# Designing a minibinder for an FMN reductase-like protein

How can a small helical protein cover a surface where greasy side chains lie among charged ones and the polar backbone of a strand? Burying nonpolar surface is generally favorable, but polar groups that lose their water need new partners. This is the problem posed by our target, an NADPH-dependent FMN reductase-like domain-containing protein from Lachnospiraceae.

Target sequence: MVKGREETDMLGLNFSSRKDGNCGDFLQFLKQQTKQRFVVKWIHDFAFDGCGPCSYECIQGSCLKKDGFSDLMAWMDREEEYFFVMPLYNGNLTSAFYRLLERLSPRLHEEAEERRFWKKTRILLIGNPGHGLECALHTLEGLYRNAGQKPEILVFSAMDYGMKAARDRLIEEKEVRRKLIKAAGEAD

Starting binder: MLELLEELIKKFGPNYPKNKMFLEKIRKGEITEEDVRFAKQYLLARMWNRGYSLEEIYEILSKV

Structure prediction before any mutation:
Amino acid sequence: MVKGREETDMLGLNFSSRKDGNCGDFLQFLKQQTKQRFVVKWIHDFAFDGCGPCSYECIQGSCLKKDGFSDLMAWMDREEEYFFVMPLYNGNLTSAFYRLLERLSPRLHEEAEERRFWKKTRILLIGNPGHGLECALHTLEGLYRNAGQKPEILVFSAMDYGMKAARDRLIEEKEVRRKLIKAAGEAD
Amino acid sequence: MLELLEELIKKFGPNYPKNKMFLEKIRKGEITEEDVRFAKQYLLARMWNRGYSLEEIYEILSKV
Repeated sequence: MVKGREETDMLGLNFSSRKDGNCGDFLQFLKQQTKQRFVVKWIHDFAFDGCGPCSYECIQGSCLKKDGFSDLMAWMDREEEYFFVMPLYNGNLTSAFYRLLERLSPRLHEEAEERRFWKKTRILLIGNPGHGLECALHTLEGLYRNAGQKPEILVFSAMDYGMKAARDRLIEEKEVRRKLIKAAGEAD
Repeated sequence: MLELLEELIKKFGPNYPKNKMFLEKIRKGEITEEDVRFAKQYLLARMWNRGYSLEEIYEILSKV
């Protein structure tokens, strides 16, 4: 989705266990490319767990858990658009992503809020074919389509460049930078 | 035989190093079943980035 020069506030959320790895590199590059205010946050700065034992108090009133989730939501509620930048771990999405989804239940339970959330969200997924990418895409596509939204997911595979995500910096590839510029909404 | 695979590789990224390798193996008649599996996996991500749904991708790749 291309945004003009209007003041659109962006949140880039890094889901990697490595703050300064490829996901972090991608977000710093996106921040440099956009004219809009672009706030970068690391999901692990918001010390929160997924759902625990309960009786669905969040749907009836408010969640009983008191942790960093409320601080994360304060940032997400403030911003108009999201970039979720996510790696694959052992053939699947990170536990941080699933913890976030669980805690979003009161919002994602409501049809209009679910639609708004996925409309605001763009995903940059770093993962190789044959290492769980297919399963991750299936999960993410389903989440978007269940919300009545076209999936906004762009895949970056280190194997395309003879690289390994654990050791190599994907941002050094010109084609990776071109895709990120396009994702940031500049003309191609 | 492998005509559809070759067409898809040429359409969705003939210049990537792994795809060039697959095309060369097809041309030489040296492509293995494992090579075909890897080529399909490489195609999936690129077809996705071009706007194909997973359903469309699976349908197309099942013909290879």

All structures and binding outcomes here are computer predictions, with nothing measured in an experiment. Each design is made from, and compared with, the best one so far, called the template. Mutations are always in the 64-residue binder, and residues numbered above 100 belong to the target.

## R46P, N49T and L54F

What happens when R46P and N49T in helix 3 accompany L54F in helix 4?

Prediction: Computed binding drops sharply. In the template, R46 forms a salt bridge with target D160, N49 hydrogen-bonds to the V155 backbone, and L54 rests against L137, H138 and E141. The mutant cannot be placed reliably. Proline may disrupt the helix, but the three effects cannot be separated.

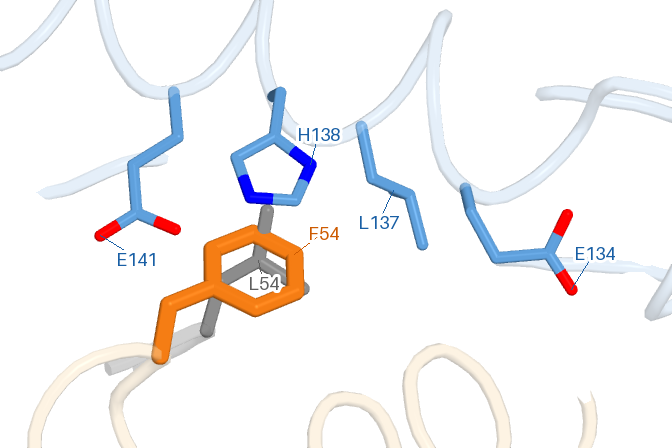
L54F is shown with the old side chain in gray, the new one in orange, and target E134, L137, H138 and E141 in blue. Each close-up shows one of several predicted models, with close polar atoms joined by dashes; the text goes by what most predictions agree on, which may be fewer bonds.

## W48M

How does methionine compare with tryptophan at this helix 3 position?

Prediction: The calculation strongly disfavors W48M. W48 lies against target L137, E141, P151 and I153 and hydrogen-bonds to the I153 backbone. Methionine has neither the broad ring nor its NH donor, which may explain why no convincing complex emerges.

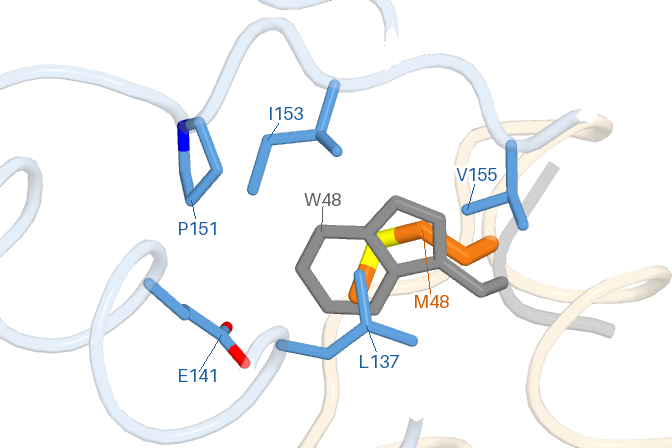
W48M beside target L137, E141, P151, I153 and V155.

## W48Y

What about tyrosine in the same place?

Prediction: Predicted affinity is lower with W48Y. Tyrosine still meets target L137, E141 and I153, but loses P151 and hydrogen-bonds to E141 instead of the I153 backbone. Binder Y58 gains contact with H138, apparently too little to compensate.

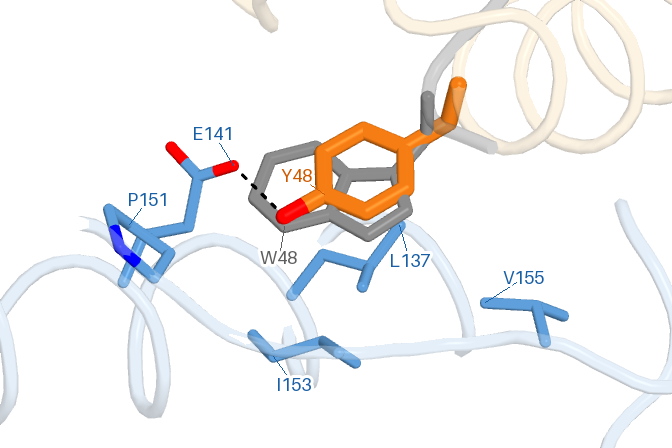
W48Y beside target L137, E141, P151, I153 and V155.

## Y42F

Does removing a hydroxyl from helix 3 matter?

Prediction: Computed binding is essentially unchanged by Y42F, so the template stays. The ring keeps its contact with target M159 and adds P129, while binder F38 also reaches M159. These additions bring no clear benefit.

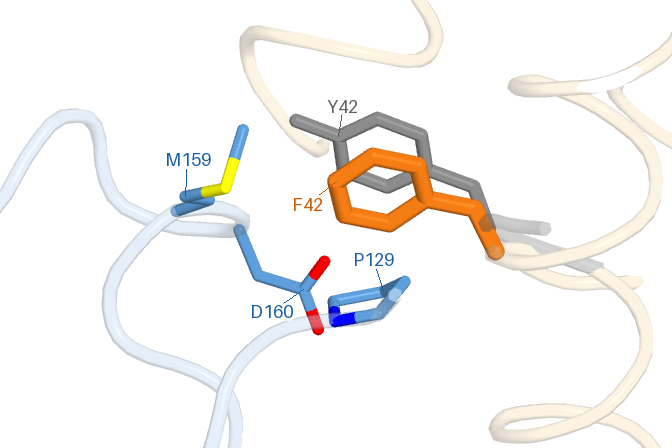
Y42F near target P129, M159 and D160.

## N49I

What follows when isoleucine replaces asparagine beside the target's strand?

Prediction: The modelled interaction gets much weaker with N49I, and its geometry is uncertain. N49 sits against target L154 and V155 and hydrogen-bonds to the V155 backbone. An isoleucine side chain cannot make that bond, a likely reason for the loss.

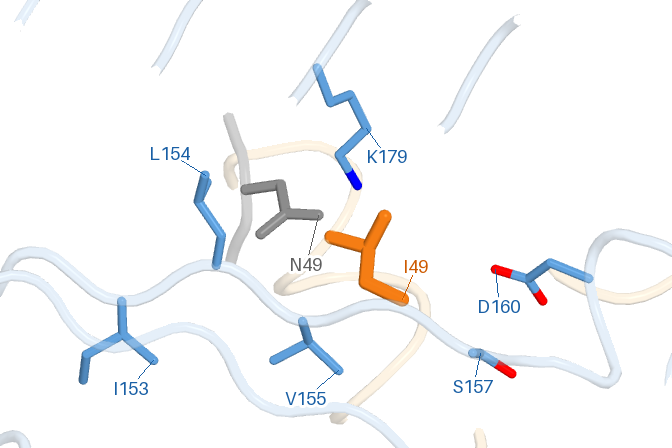
N49I among target I153, L154, V155, S157, D160 and K179.

## W48H

How does histidine fare at position 48?

Prediction: W48H is far inferior by the score, with no dependable binding arrangement. Histidine can donate a hydrogen bond, but its smaller ring probably cannot both reach the target's I153 backbone and cover the surface that tryptophan does.

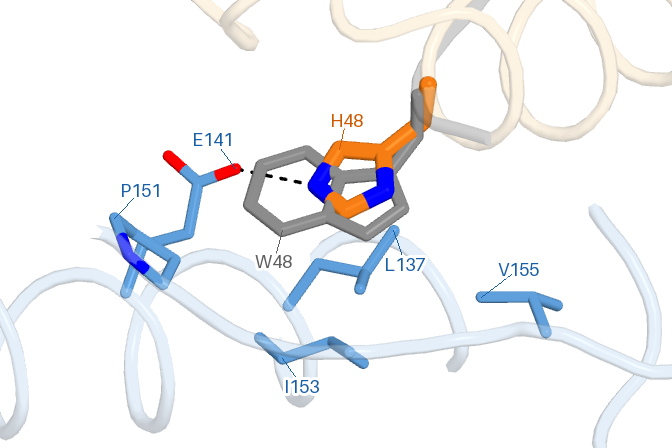
W48H beside target L137, E141, P151, I153 and V155.

## L54A

What does trimming this leucine to alanine do?

Prediction: Computed binding goes down with L54A. Leucine covers L137, H138 and E141 on a target helix, and a methyl group probably leaves that patch underfilled. The mutant's placement is too uncertain to confirm this.

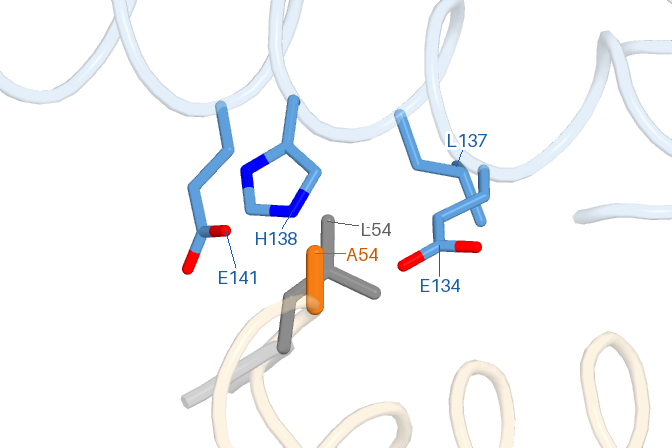
L54A facing target E134, L137, H138 and E141.

## L44Y, A45H and S53Y

What is the effect of introducing three rings together?

Prediction: Predicted affinity is far lower, and no reliable complex is found. In the template, L44 touches target E134, A45 touches V155, and the loop residue S53 only grazes E141 and R145. Crowding is plausible, although no single mutation can be blamed.

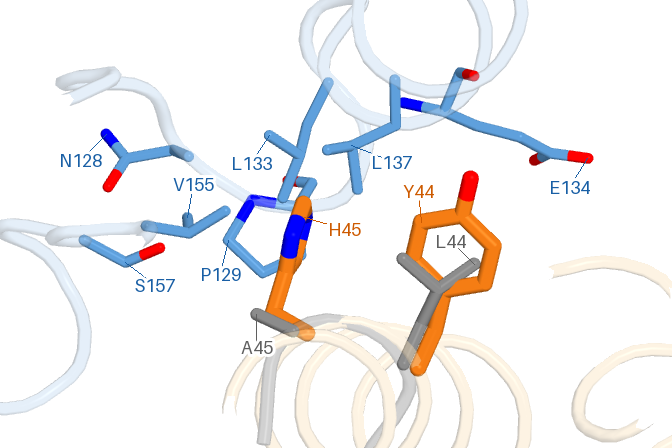
A45H and L44Y, overlaid on the earlier design's pose, near target P129, L133, E134, L137 and V155.

## I31F, F38Q and R50E

What comes of combining I31F in a loop with F38Q and R50E in helix 3?

Prediction: The calculation favors this design, which becomes the template. None of these positions touches the target consistently, before or after. Binder Y58 gains contact with target H138, but it also does so with W48Y, so the contacts do not readily explain the gain.

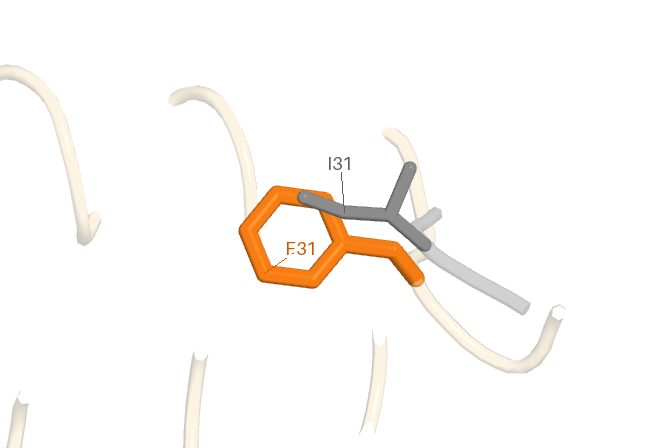
I31F, with no target residue close enough to draw.

## N49T

How does the new template respond to N49T alone?

Prediction: The modelled interaction gets weaker. Threonine merely brushes target V155 and K179, and the backbone hydrogen bond disappears, suggesting that reach matters as well as polarity. Elsewhere, binder A45 gains contact with P129, while Q41 loses P129 and Y16 loses Y161.

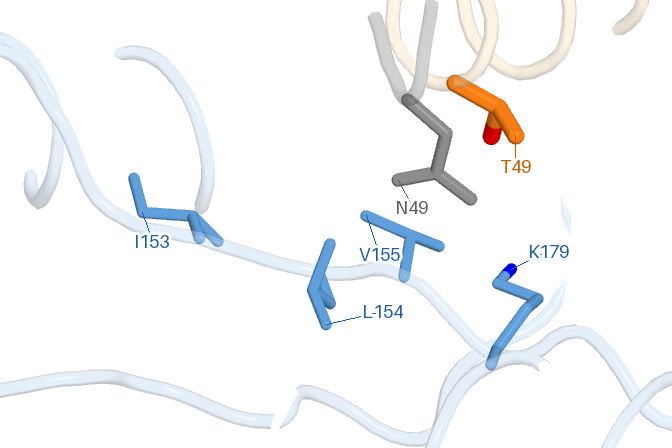
N49T near target I153, L154, V155 and K179.

## P17I, Q41D and L54I

What do these mutations, spread over helices 2, 3 and 4, do together?

Prediction: The design is inferior by the score. P17I gives up contact with target Y161, while Q41D loses P129 and puts a negative charge near E134. Either could contribute. I54 keeps leucine's neighbors, and binder K18 gains contact with M159.

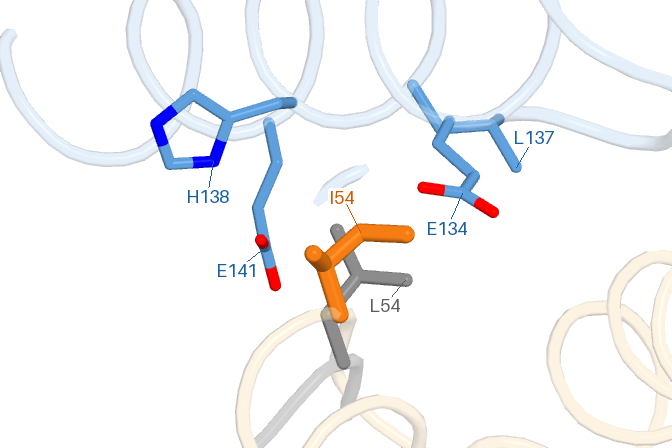
L54I facing target E134, L137, H138 and E141.

## Y42F

What does Y42F do alongside F31, Q38 and E50?

Prediction: Predicted affinity is higher, and Y42F joins the template. Both rings lie against target P129 and M159, so the contacts leave the gain unexplained. Its earlier neutral result suggests that the effect depends on the rest of the binder.

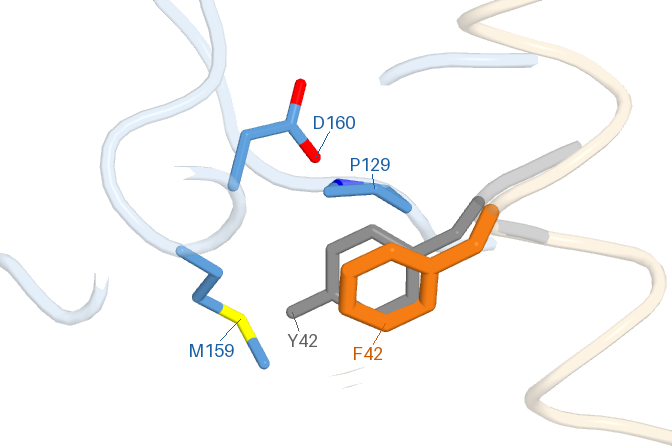
Y42F near target P129, M159 and D160.

## Y16D

What if this loop tyrosine becomes aspartate?

Prediction: Computed binding stays about level, and Y16D is not carried forward. Packing against target D160 and Y161 gives way to a negative charge near D160, while the backbone of binder L54 gains a hydrogen bond to E141. The effects may offset each other, or Y16 may contribute little.

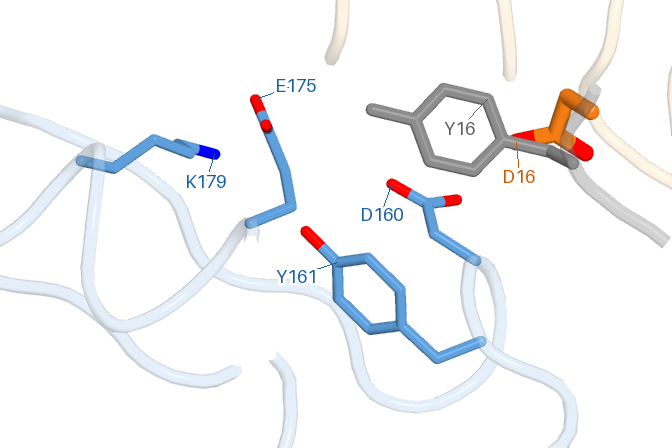
Y16D near target D160, Y161, E175 and K179.

## Y16R, K18I and F42W

How does Y16R perform together with K18I and F42W?

Prediction: The calculation disfavors the combination. R16 forms a salt bridge with target E175 but approaches the positive K179. I18 settles against M159, and binder L44 reaches L133. W42 trades packing against P129 and M159 for a hydrogen bond to D160. That trade or the repulsion may outweigh the gains.

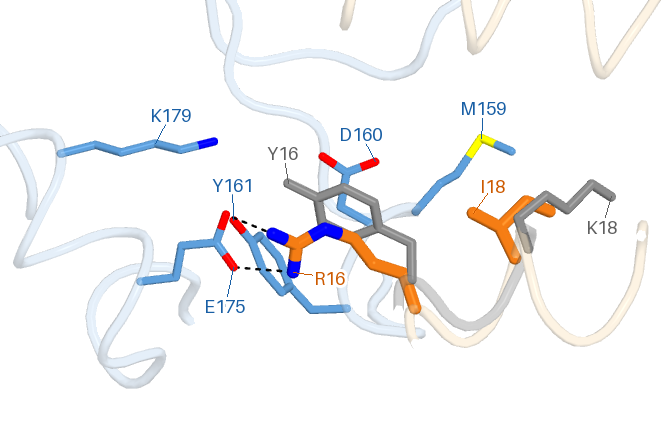
Y16R and K18I near target M159, D160, Y161, E175 and K179.

## R46H

What happens when histidine replaces this helix 3 arginine?

Prediction: The modelled interaction gets stronger, and R46H enters the template. R46, paired with target D160 in the starting binder, by now sits near the positive K179. Histidine, usually neutral, touches and hydrogen-bonds to D160 and probably eases the repulsion. Hydrogen bonds also appear from binder Y16 to K179 and from the L54 backbone to E141.

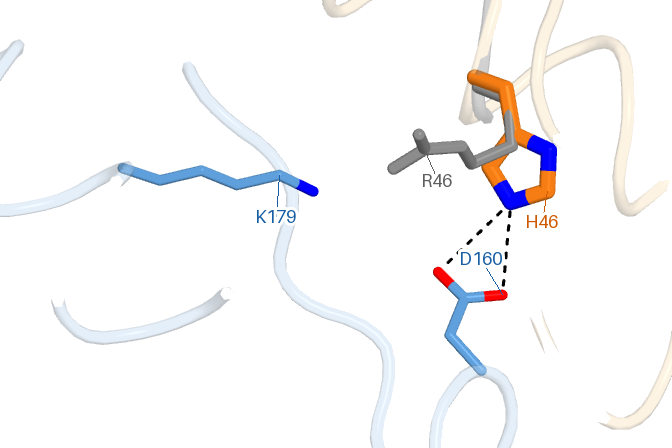
R46H with target D160 and K179.

## F42E

How does a carboxylate fare at position 42?

Prediction: Computed binding falls steeply with F42E. Glutamate keeps contact with target P129 but loses M159 and lies near the acidic D160. Lost nonpolar packing and charge repulsion probably both count.

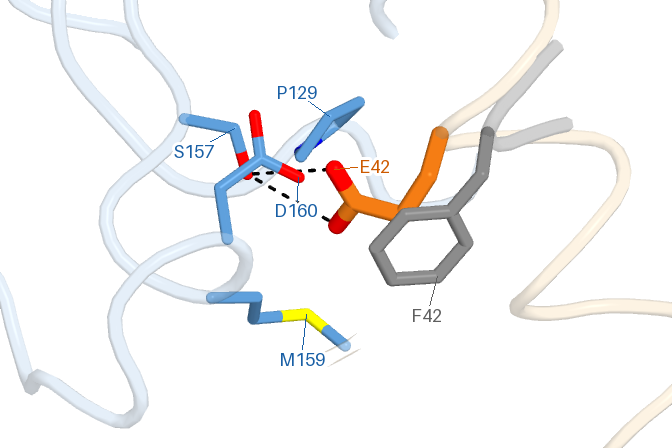
F42E near target P129, S157, M159 and D160.

## R27E, F42Y and H46R

What if R27E in helix 2 accompanies a return to the original residues at 42 and 46?

Prediction: Predicted affinity is lower. Position 27 has no lasting target contact either way, Y42 retains P129 and M159, and R46 forms a salt bridge with D160. The loss fits the undoing of two favored mutations, despite that salt bridge, although R27E may also contribute.

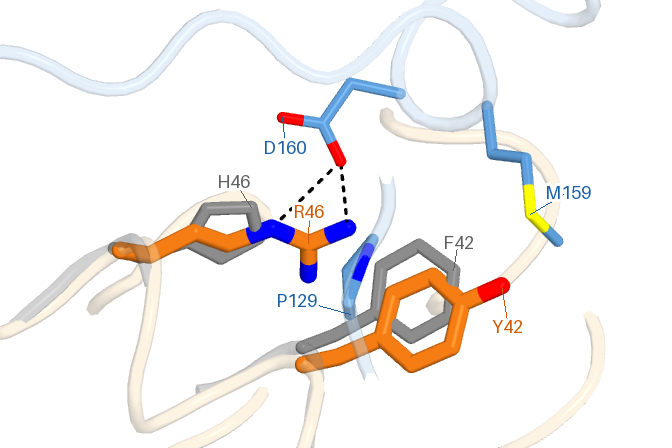
F42Y and H46R near target P129, M159 and D160.

## The final design: I31F, F38Q, Y42F, R46H and R50E

The best design carries these five mutations, and its predicted affinity is far higher than that of the starting binder.

Final sequence: MLELLEELIKKFGPNYPKNKMFLEKIRKGEFTEEDVRQAKQFLLAHMWNEGYSLEEIYEILSKV

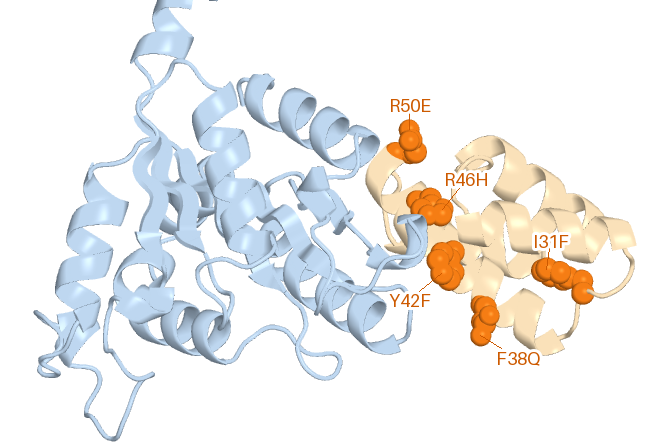
The final complex, with the target in pale blue, the binder in pale orange, and side chains that differ from the start as orange spheres.

## What this target wants

The predictions favor a binder that combines packing with hydrogen bonds to the target's strand backbone. Binder W48 bonds to I153 and N49 to V155, and every replacement tried at either position is disfavored. Beside them, L54 supplies nonpolar bulk against target L137, H138 and E141.

At the target's P129 and M159, the calculation prefers phenylalanine at binder position 42, with histidine at 46 to meet D160. Binder P17, Q41, L44 and Y58 add contacts that are not tested individually, while position 16 tolerates aspartate.

The predictions argue against smaller residues at 48, isoleucine or threonine at 49, alanine at 54 and glutamate at 42. Proline in helix 3 and rings at 44, 45 and 53 also look risky, though that evidence comes only from combined mutations.